# Minibinder variants against lipopolysaccharide assembly protein B

The target is bacterial lipopolysaccharide assembly protein B.

Target sequence: MGDVRSHIERGVAYKINGQYDEALTELRQAVQLAPDNAEAHHQLGLVLGFVGEFEQSLAELERAVQIDGRNVVIRNDLALTYAMLGMYEEARAQFEEVLRQDPTNEVALKQIQFLQF

Starting binder: SKEERRAIFTKIIQLILIDWFSAEIDKVKRLIKEKGPEDPETQEAAATLKKGMAAALEKFLEFLDKKAQ

Co-folded model of the target and the binder:
Amino acid sequence: MGDVRSHIERGVAYKINGQYDEALTELRQAVQLAPDNAEAHHQLGLVLGFVGEFEQSLAELERAVQIDGRNVVIRNDLALTYAMLGMYEEARAQFEEVLRQDPTNEVALKQIQFLQF
Amino acid sequence: SKEERRAIFTKIIQLILIDWFSAEIDKVKRLIKEKGPEDPETQEAAATLKKGMAAALEKFLEFLDKKAQ
Repeated sequence: MGDVRSHIERGVAYKINGQYDEALTELRQAVQLAPDNAEAHHQLGLVLGFVGEFEQSLAELERAVQIDGRNVVIRNDLALTYAMLGMYEEARAQFEEVLRQDPTNEVALKQIQFLQF
Repeated sequence: SKEERRAIFTKIIQLILIDWFSAEIDKVKRLIKEKGPEDPETQEAAATLKKGMAAALEKFLEFLDKKAQ
């Protein structure tokens, strides 16, 4: 468990630098070592989405929200992923929950307007 | 038409990608402020961001096209 933070930090650095294979390796190890770490699932979900593994991406982001349901950053990223996959009702529900927890959240306020067609 | 629907989805996805790539965009913004837009490190980070966003857009459009079949 002492290595989990290091795996997350390396994974995030790889993600930001566009090194997605390396990011996945580190973040999968983080999840394996600490299955209840919300940040590990969060970052893994983002990189999986960046590489087009959308079912796995949703599963990881949903798990992250389940672990840390009051983290509006994670919930916004789940909502954004739903929206990008055309799952607009699911996305709206998550953005509405973000706004219930944080009524001035700029991401959720902006994105709900795009979803109102 | 399929072409019109794809263009609308492309626009929507591009706007969402700005928020989804926020950490990467913040890195580029910081480098512009600290080193200027012409610095090689700034240019490399911007190129990496552009490539990542373009690749993500294409994957989502491919997914949506496949789902519509």

All structures and binding outcomes here are computer predictions, not measurements.

## The rim and centre of the interface

If the binder takes on I8L, its engagement with the target will likely be preserved. Ile8, early in binder helix 1, has no consistent partner, while leucine reaches target Phe117. The added contact brings no clear benefit, and the starting design remains the baseline.

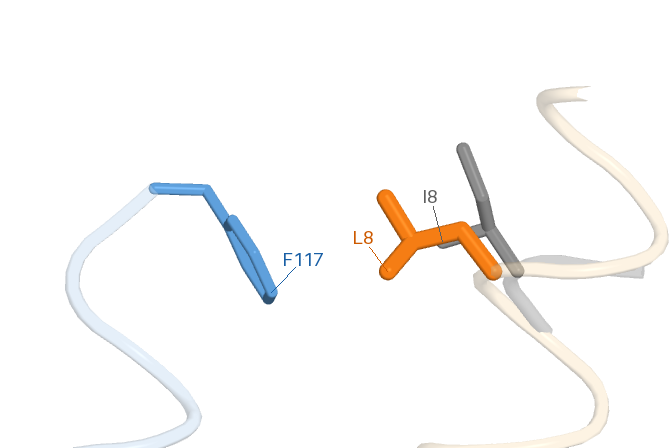
I8L beside target Phe117, with the old side chain in gray, the new one in orange and the target in blue. Dashes in these pictures mark polar contacts in a single prediction; the text goes by what most predictions agree on, which may be fewer bonds.

Under K59I, predicted affinity drops sharply. Lys59 in binder helix 2 lies against target Val51 and Gly52, and the mutant cannot be placed reliably on the target. A long, flexible side chain with a charged tip may suit this helix end better than a short, branched one.

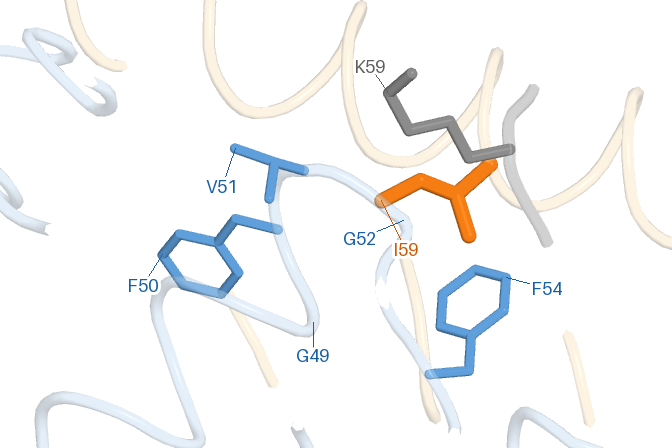
K59I overlaid on the earlier design's pose, near target Val51, Gly52 and Phe54.

Provided A56W is present, the binder's hold is expected to loosen. Ala56 in helix 2 only grazes target Phe50, and with tryptophan the binding mode becomes uncertain. There is probably too little room for an indole ring.

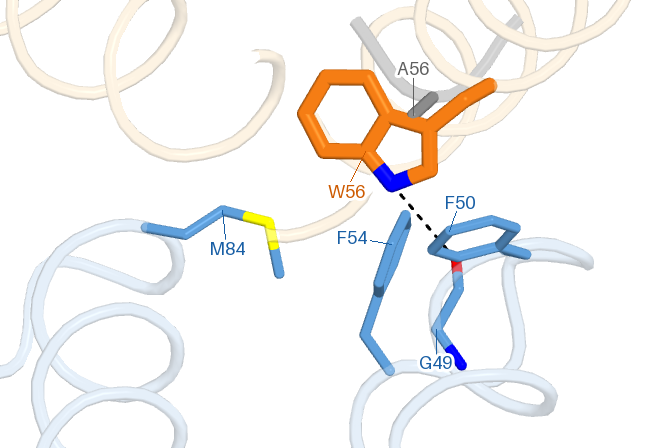
A56W with target Gly49, Phe50, Phe54 and Met84.

L17V makes the binder a worse predicted partner for the target. Leu17 in helix 1 rests on target Met84, whereas the mutant has no dependable bound arrangement. Valine is shorter and less comfortable in a helix, and either property could matter.

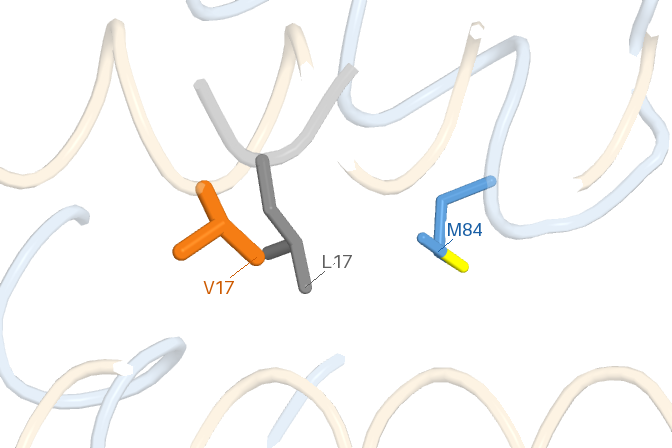
L17V next to target Met84.

If the binder takes on E24M, its predicted engagement is severely impaired. Glu24 in helix 1 leans on target Ile16, and the mutant's placement is unresolved. Methionine could supply similar nonpolar contact, so the lost charge is a plausible cause, especially with target Lys15 nearby. None of the swaps so far is kept.

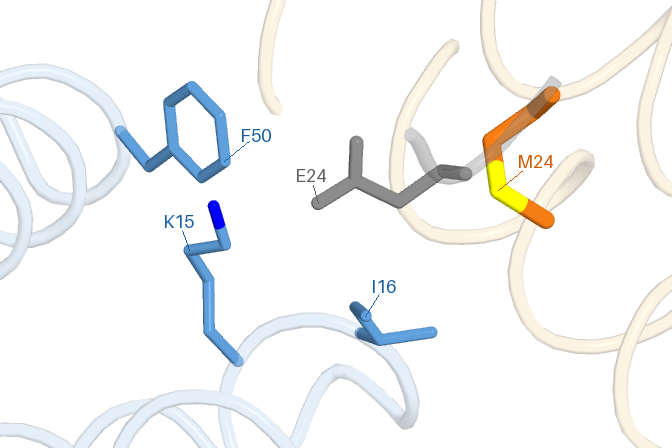
E24M superimposed on the earlier design's pose, with target Lys15, Ile16 and Phe50.

## The surfaces around target Met84 and Gln111

Under F60V, computed affinity moves strongly upward, and this mutant becomes the baseline. Phe60 in binder helix 2 contacts target Phe54, Met84 and Leu85, and valine gives up Leu85.

Helix 1 also adjusts. Binder Ile13 reaches target Met84, binder Asp19 reaches target Val107, and binder Trp20 gains a hydrogen bond to target Thr81 while leaving target Leu46. The bulky ring may have kept the binder from settling against this surface.

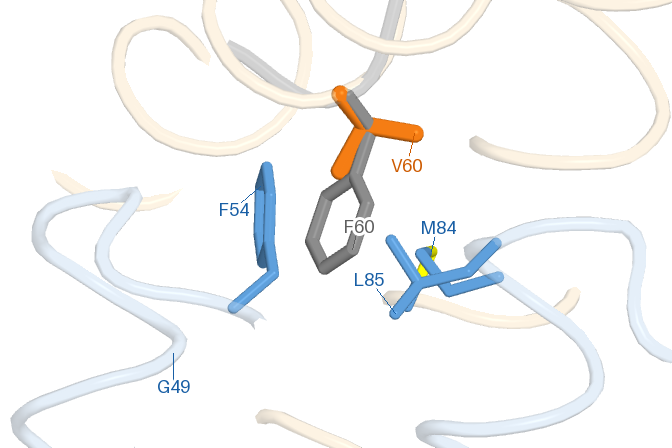
F60V among target Gly49, Phe54, Met84 and Leu85.

With L15N present, the modelled hold tightens, and the swap is carried forward. Like the leucine it replaces in helix 1, asparagine sits against target Phe114, but its amide also forms a hydrogen bond with target Gln111. Reaching this polar neighbour may account for the gain.

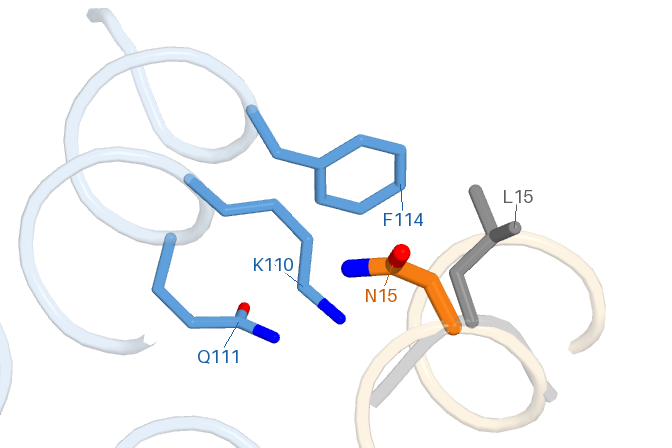
L15N with target Lys110, Gln111 and Phe114.

Together, K59E and F63S make predicted binding far worse and are dropped. In helix 2 of the baseline, Lys59 contacts target Val51, Gly52 and Phe54, and Phe63 covers target Phe54 and Leu85. The mutant has no trustworthy docked position. Reversing the charge and removing the ring could both hurt, but their effects cannot be separated.

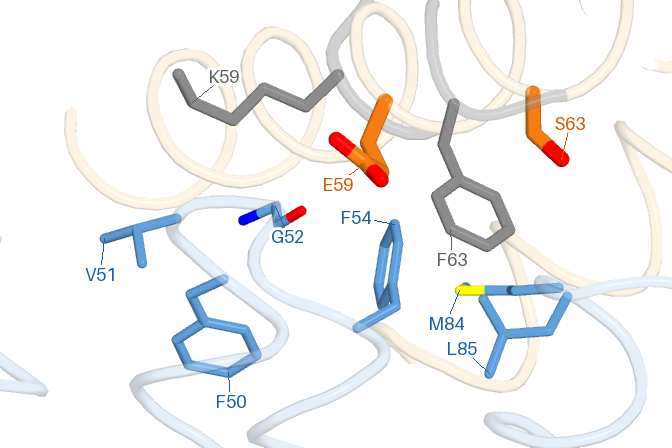
K59E and F63S facing target Val51, Gly52, Phe54 and Leu85.

If the binder takes on V60A, its engagement is expected to stay about the same. Alanine keeps target Met84 and loses target Phe54, while binder Ile12 picks up target Phe117. This suggests that avoiding bulk matters more at position 60 than any particular contact. The baseline keeps valine.

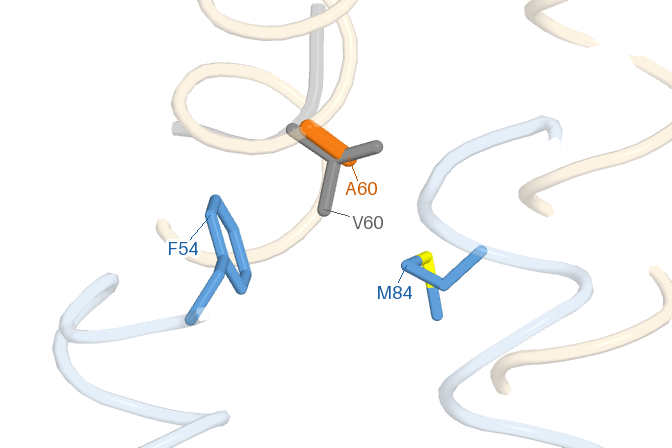
V60A beside target Phe54 and Met84.

Under I16P with K59L, predicted affinity falls steeply, and neither swap is kept. Binder Ile16 normally nestles against target Leu80, Ala83 and Met84, and binder Lys59 against target Val51, Gly52 and Phe54. No convincing complex emerges for the mutant. Proline could distort the middle of helix 1, but replacing Lys59 with isoleucine is already costly alone, so either swap may be responsible.

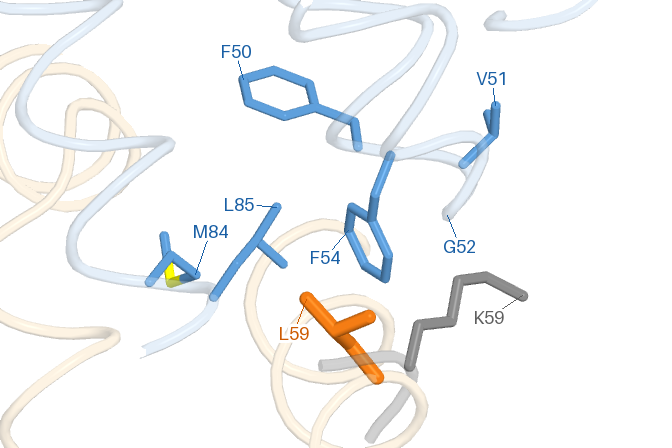
K59L placed on the earlier design's pose, near target Val51, Gly52 and Phe54.

Provided L64V is present, the computed hold loosens, so leucine stays. Leu64, late in helix 2, presses on target Leu85, whereas valine merely brushes target Met84. The shorter side chain apparently cannot span the gap.

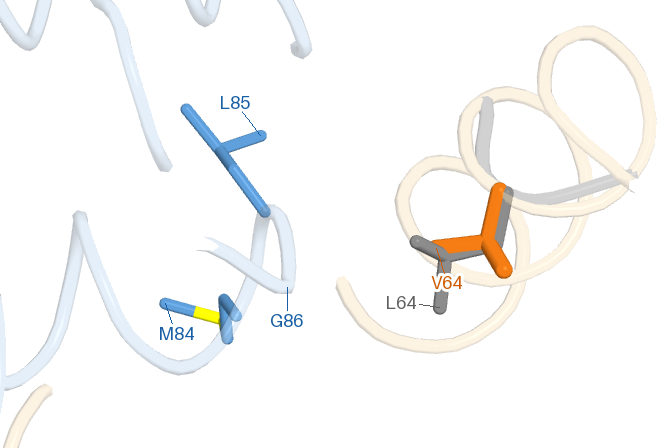
L64V with target Met84, Leu85 and Gly86.

## The pocket by target Phe50 and the flank at Phe114

The pair W20F and K27H improves predicted binding, and both helix 1 swaps join the baseline. Phe20 retains tryptophan's contacts with target Gly49, Phe50, Leu80 and Met84, loses the hydrogen bond to target Thr81 and adds target Leu46. His27 stays on target Ile16 without lysine's hydrogen bond to target Asn17, and binder Ala23 lets go of that same isoleucine.

A phenyl ring may fit this largely nonpolar pocket better, although neither swap is tested alone.

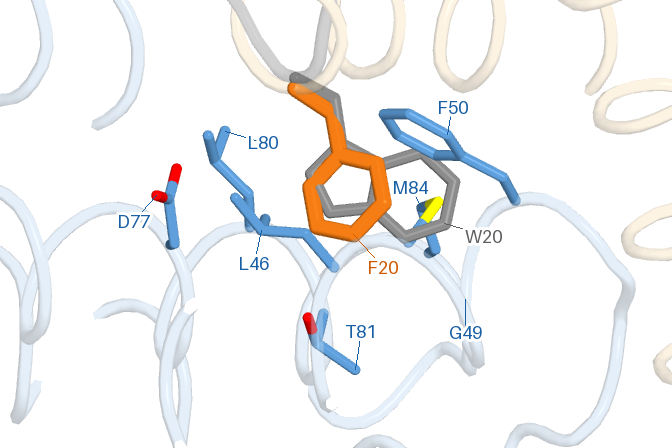
W20F surrounded by target Leu46, Gly49, Phe50, Leu80, Thr81 and Met84.

If the binder takes on K11I, its modelled engagement is essentially unchanged. Lysine and isoleucine at this helix 1 position both just skim target Phe114, so the extra hydrophobicity seems to have little to act on. The swap is not kept.

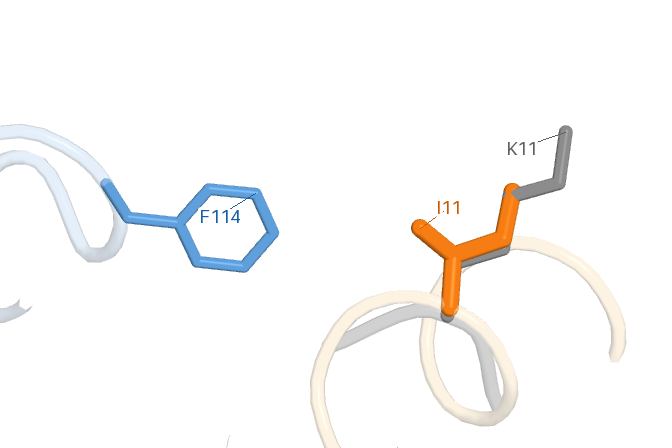
K11I near target Phe114.

Under I12W with F21I, computed affinity moves far downward, and the baseline stands. In helix 1, Ile12 contacts target Phe114, and tryptophan extends this to target Tyr88 and Leu115. Ile21 still meets target Phe50, as Phe21 does, but binder Phe20 loses target Gly49. The added bulk or the missing ring might disturb how Phe20 sits, though the contacts do not readily explain so large a drop.

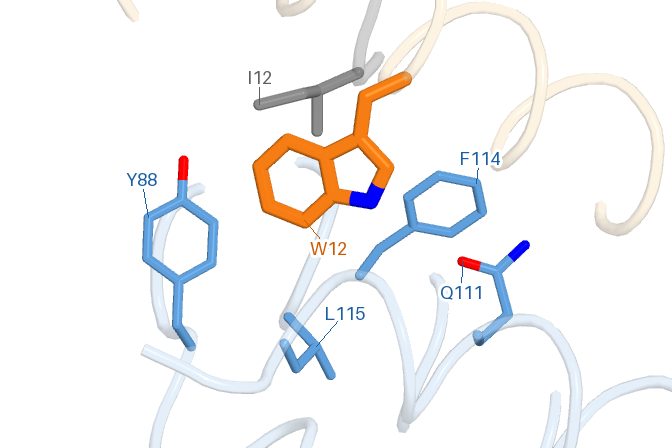
I12W with target Tyr88, Gln111, Phe114 and Leu115.

With N15F present, the binder's grip is predicted to hold steady. In this baseline, Asn15 contacts only target Phe114, so its earlier hydrogen bond is not a constant feature. Phenylalanine lies across target Lys110, Gln111 and Phe114. Broader packing may stand in for intermittent polar contact, and asparagine is retained.

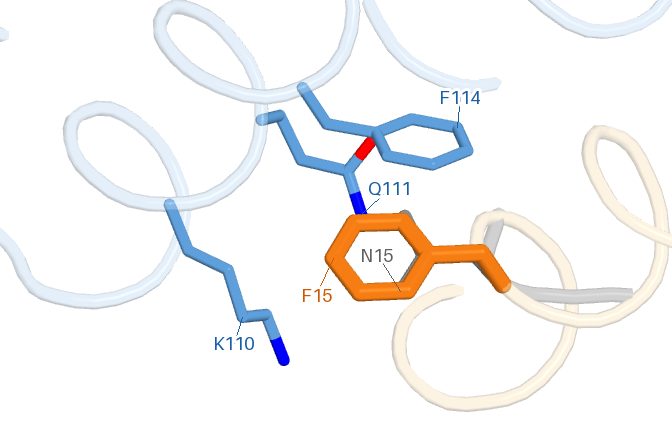
N15F against target Lys110, Gln111 and Phe114.

F20V and G52W together worsen expected binding and are set aside. Val20 keeps target Phe50 and Leu80 but loses Leu46, Gly49 and Met84, and binder Asp19 slips off target Val107. In helix 2, the binder's own Gly52 scarcely reaches target Tyr20, while tryptophan rests on it and hydrogen-bonds to the backbone of target Gly18. An underfilled pocket may outweigh these additions, or the tryptophan may carry its own cost.

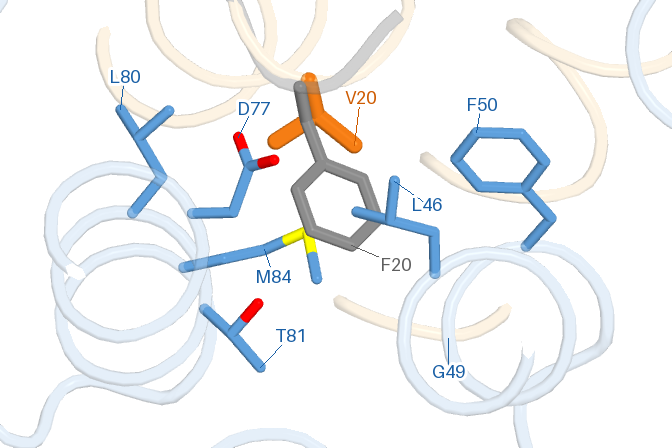
F20V among target Leu46, Gly49, Phe50, Leu80 and Met84.

## The outer turns of the binder helices

If the binder takes on K11P, its engagement is predicted to be enhanced, and this mutant becomes the baseline. Proline, like lysine, makes only glancing contact with target Phe114, but binder Ile16 now reaches target Leu115. Proline might reshape the early part of helix 1, although its own contacts do not explain the result.

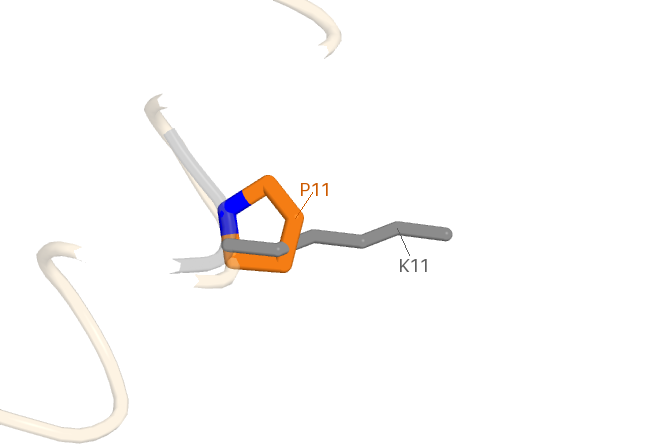
K11P, with no target residue near enough to be drawn.

Under F63Y, predicted affinity hardly moves. Both rings lie on target Phe54 and Leu85 from helix 2, and the added hydroxyl finds no evident partner. The baseline keeps Phe63.

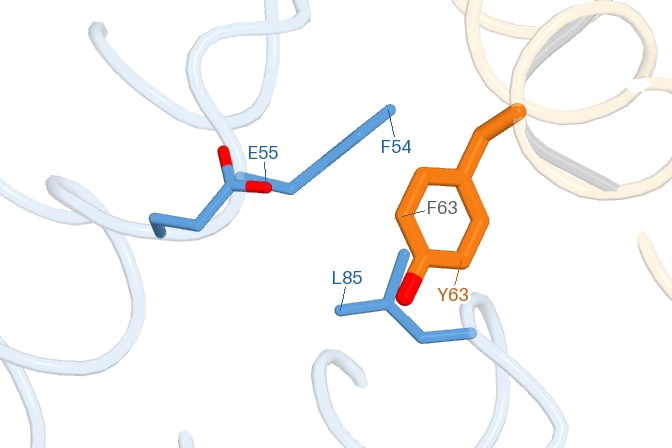
F63Y with target Phe54, Glu55 and Leu85.

## The whole interface

The best design in the series carries K11P, L15N, W20F, K27H and F60V, and its predicted binding is far better than that of the starting design.

Final binder: SKEERRAIFTPIIQNILIDFFSAEIDHVKRLIKEKGPEDPETQEAAATLKKGMAAALEKVLEFLDKKAQ

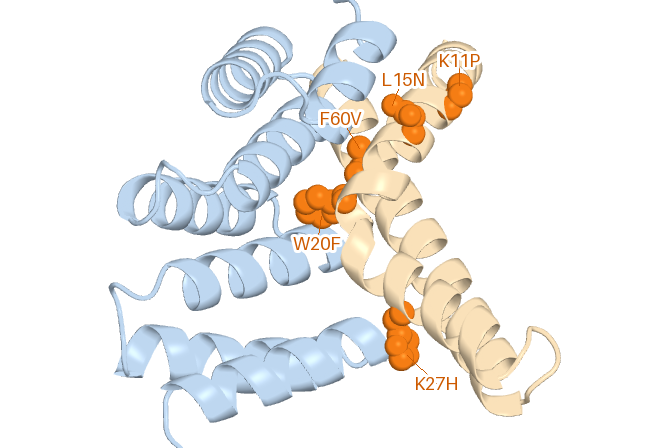
The final complex, with the target in pale blue, the binder in pale orange and the side chains that differ from the start as orange spheres.

The predictions favor a hydrophobic centre built from side chains of well-matched size. Binder Phe20 fills the pocket lined by target Leu46, Gly49, Phe50, Leu80 and Met84, though the case for phenylalanine rests on paired swaps. Binder Ile13, Ile16 and Leu17 gather around target Met84, and binder Phe21 covers target Phe50. On helix 2, the preference is for alanine at 56, valine or alanine at 60, phenylalanine or tyrosine at 63, and leucine at 64 to reach target Leu85.

Around this centre, the predictions favor keeping binder Lys59 by target Gly52 and Phe54, and binder Glu24, which forms a salt bridge with target Lys15 in the final model. Binder Asp19, never varied, pairs with target Lys110 and Gln111. Binder position 15 accepts asparagine or phenylalanine, and position 11 does best with proline, for uncertain reasons.

The changes to avoid are large rings at binder positions 56 and 60, valine in place of Leu17 or Leu64, and nonpolar replacements for Glu24 or Lys59. Extra contacts alone are a poor guide to predicted binding, since the largest gain here comes from making a side chain smaller.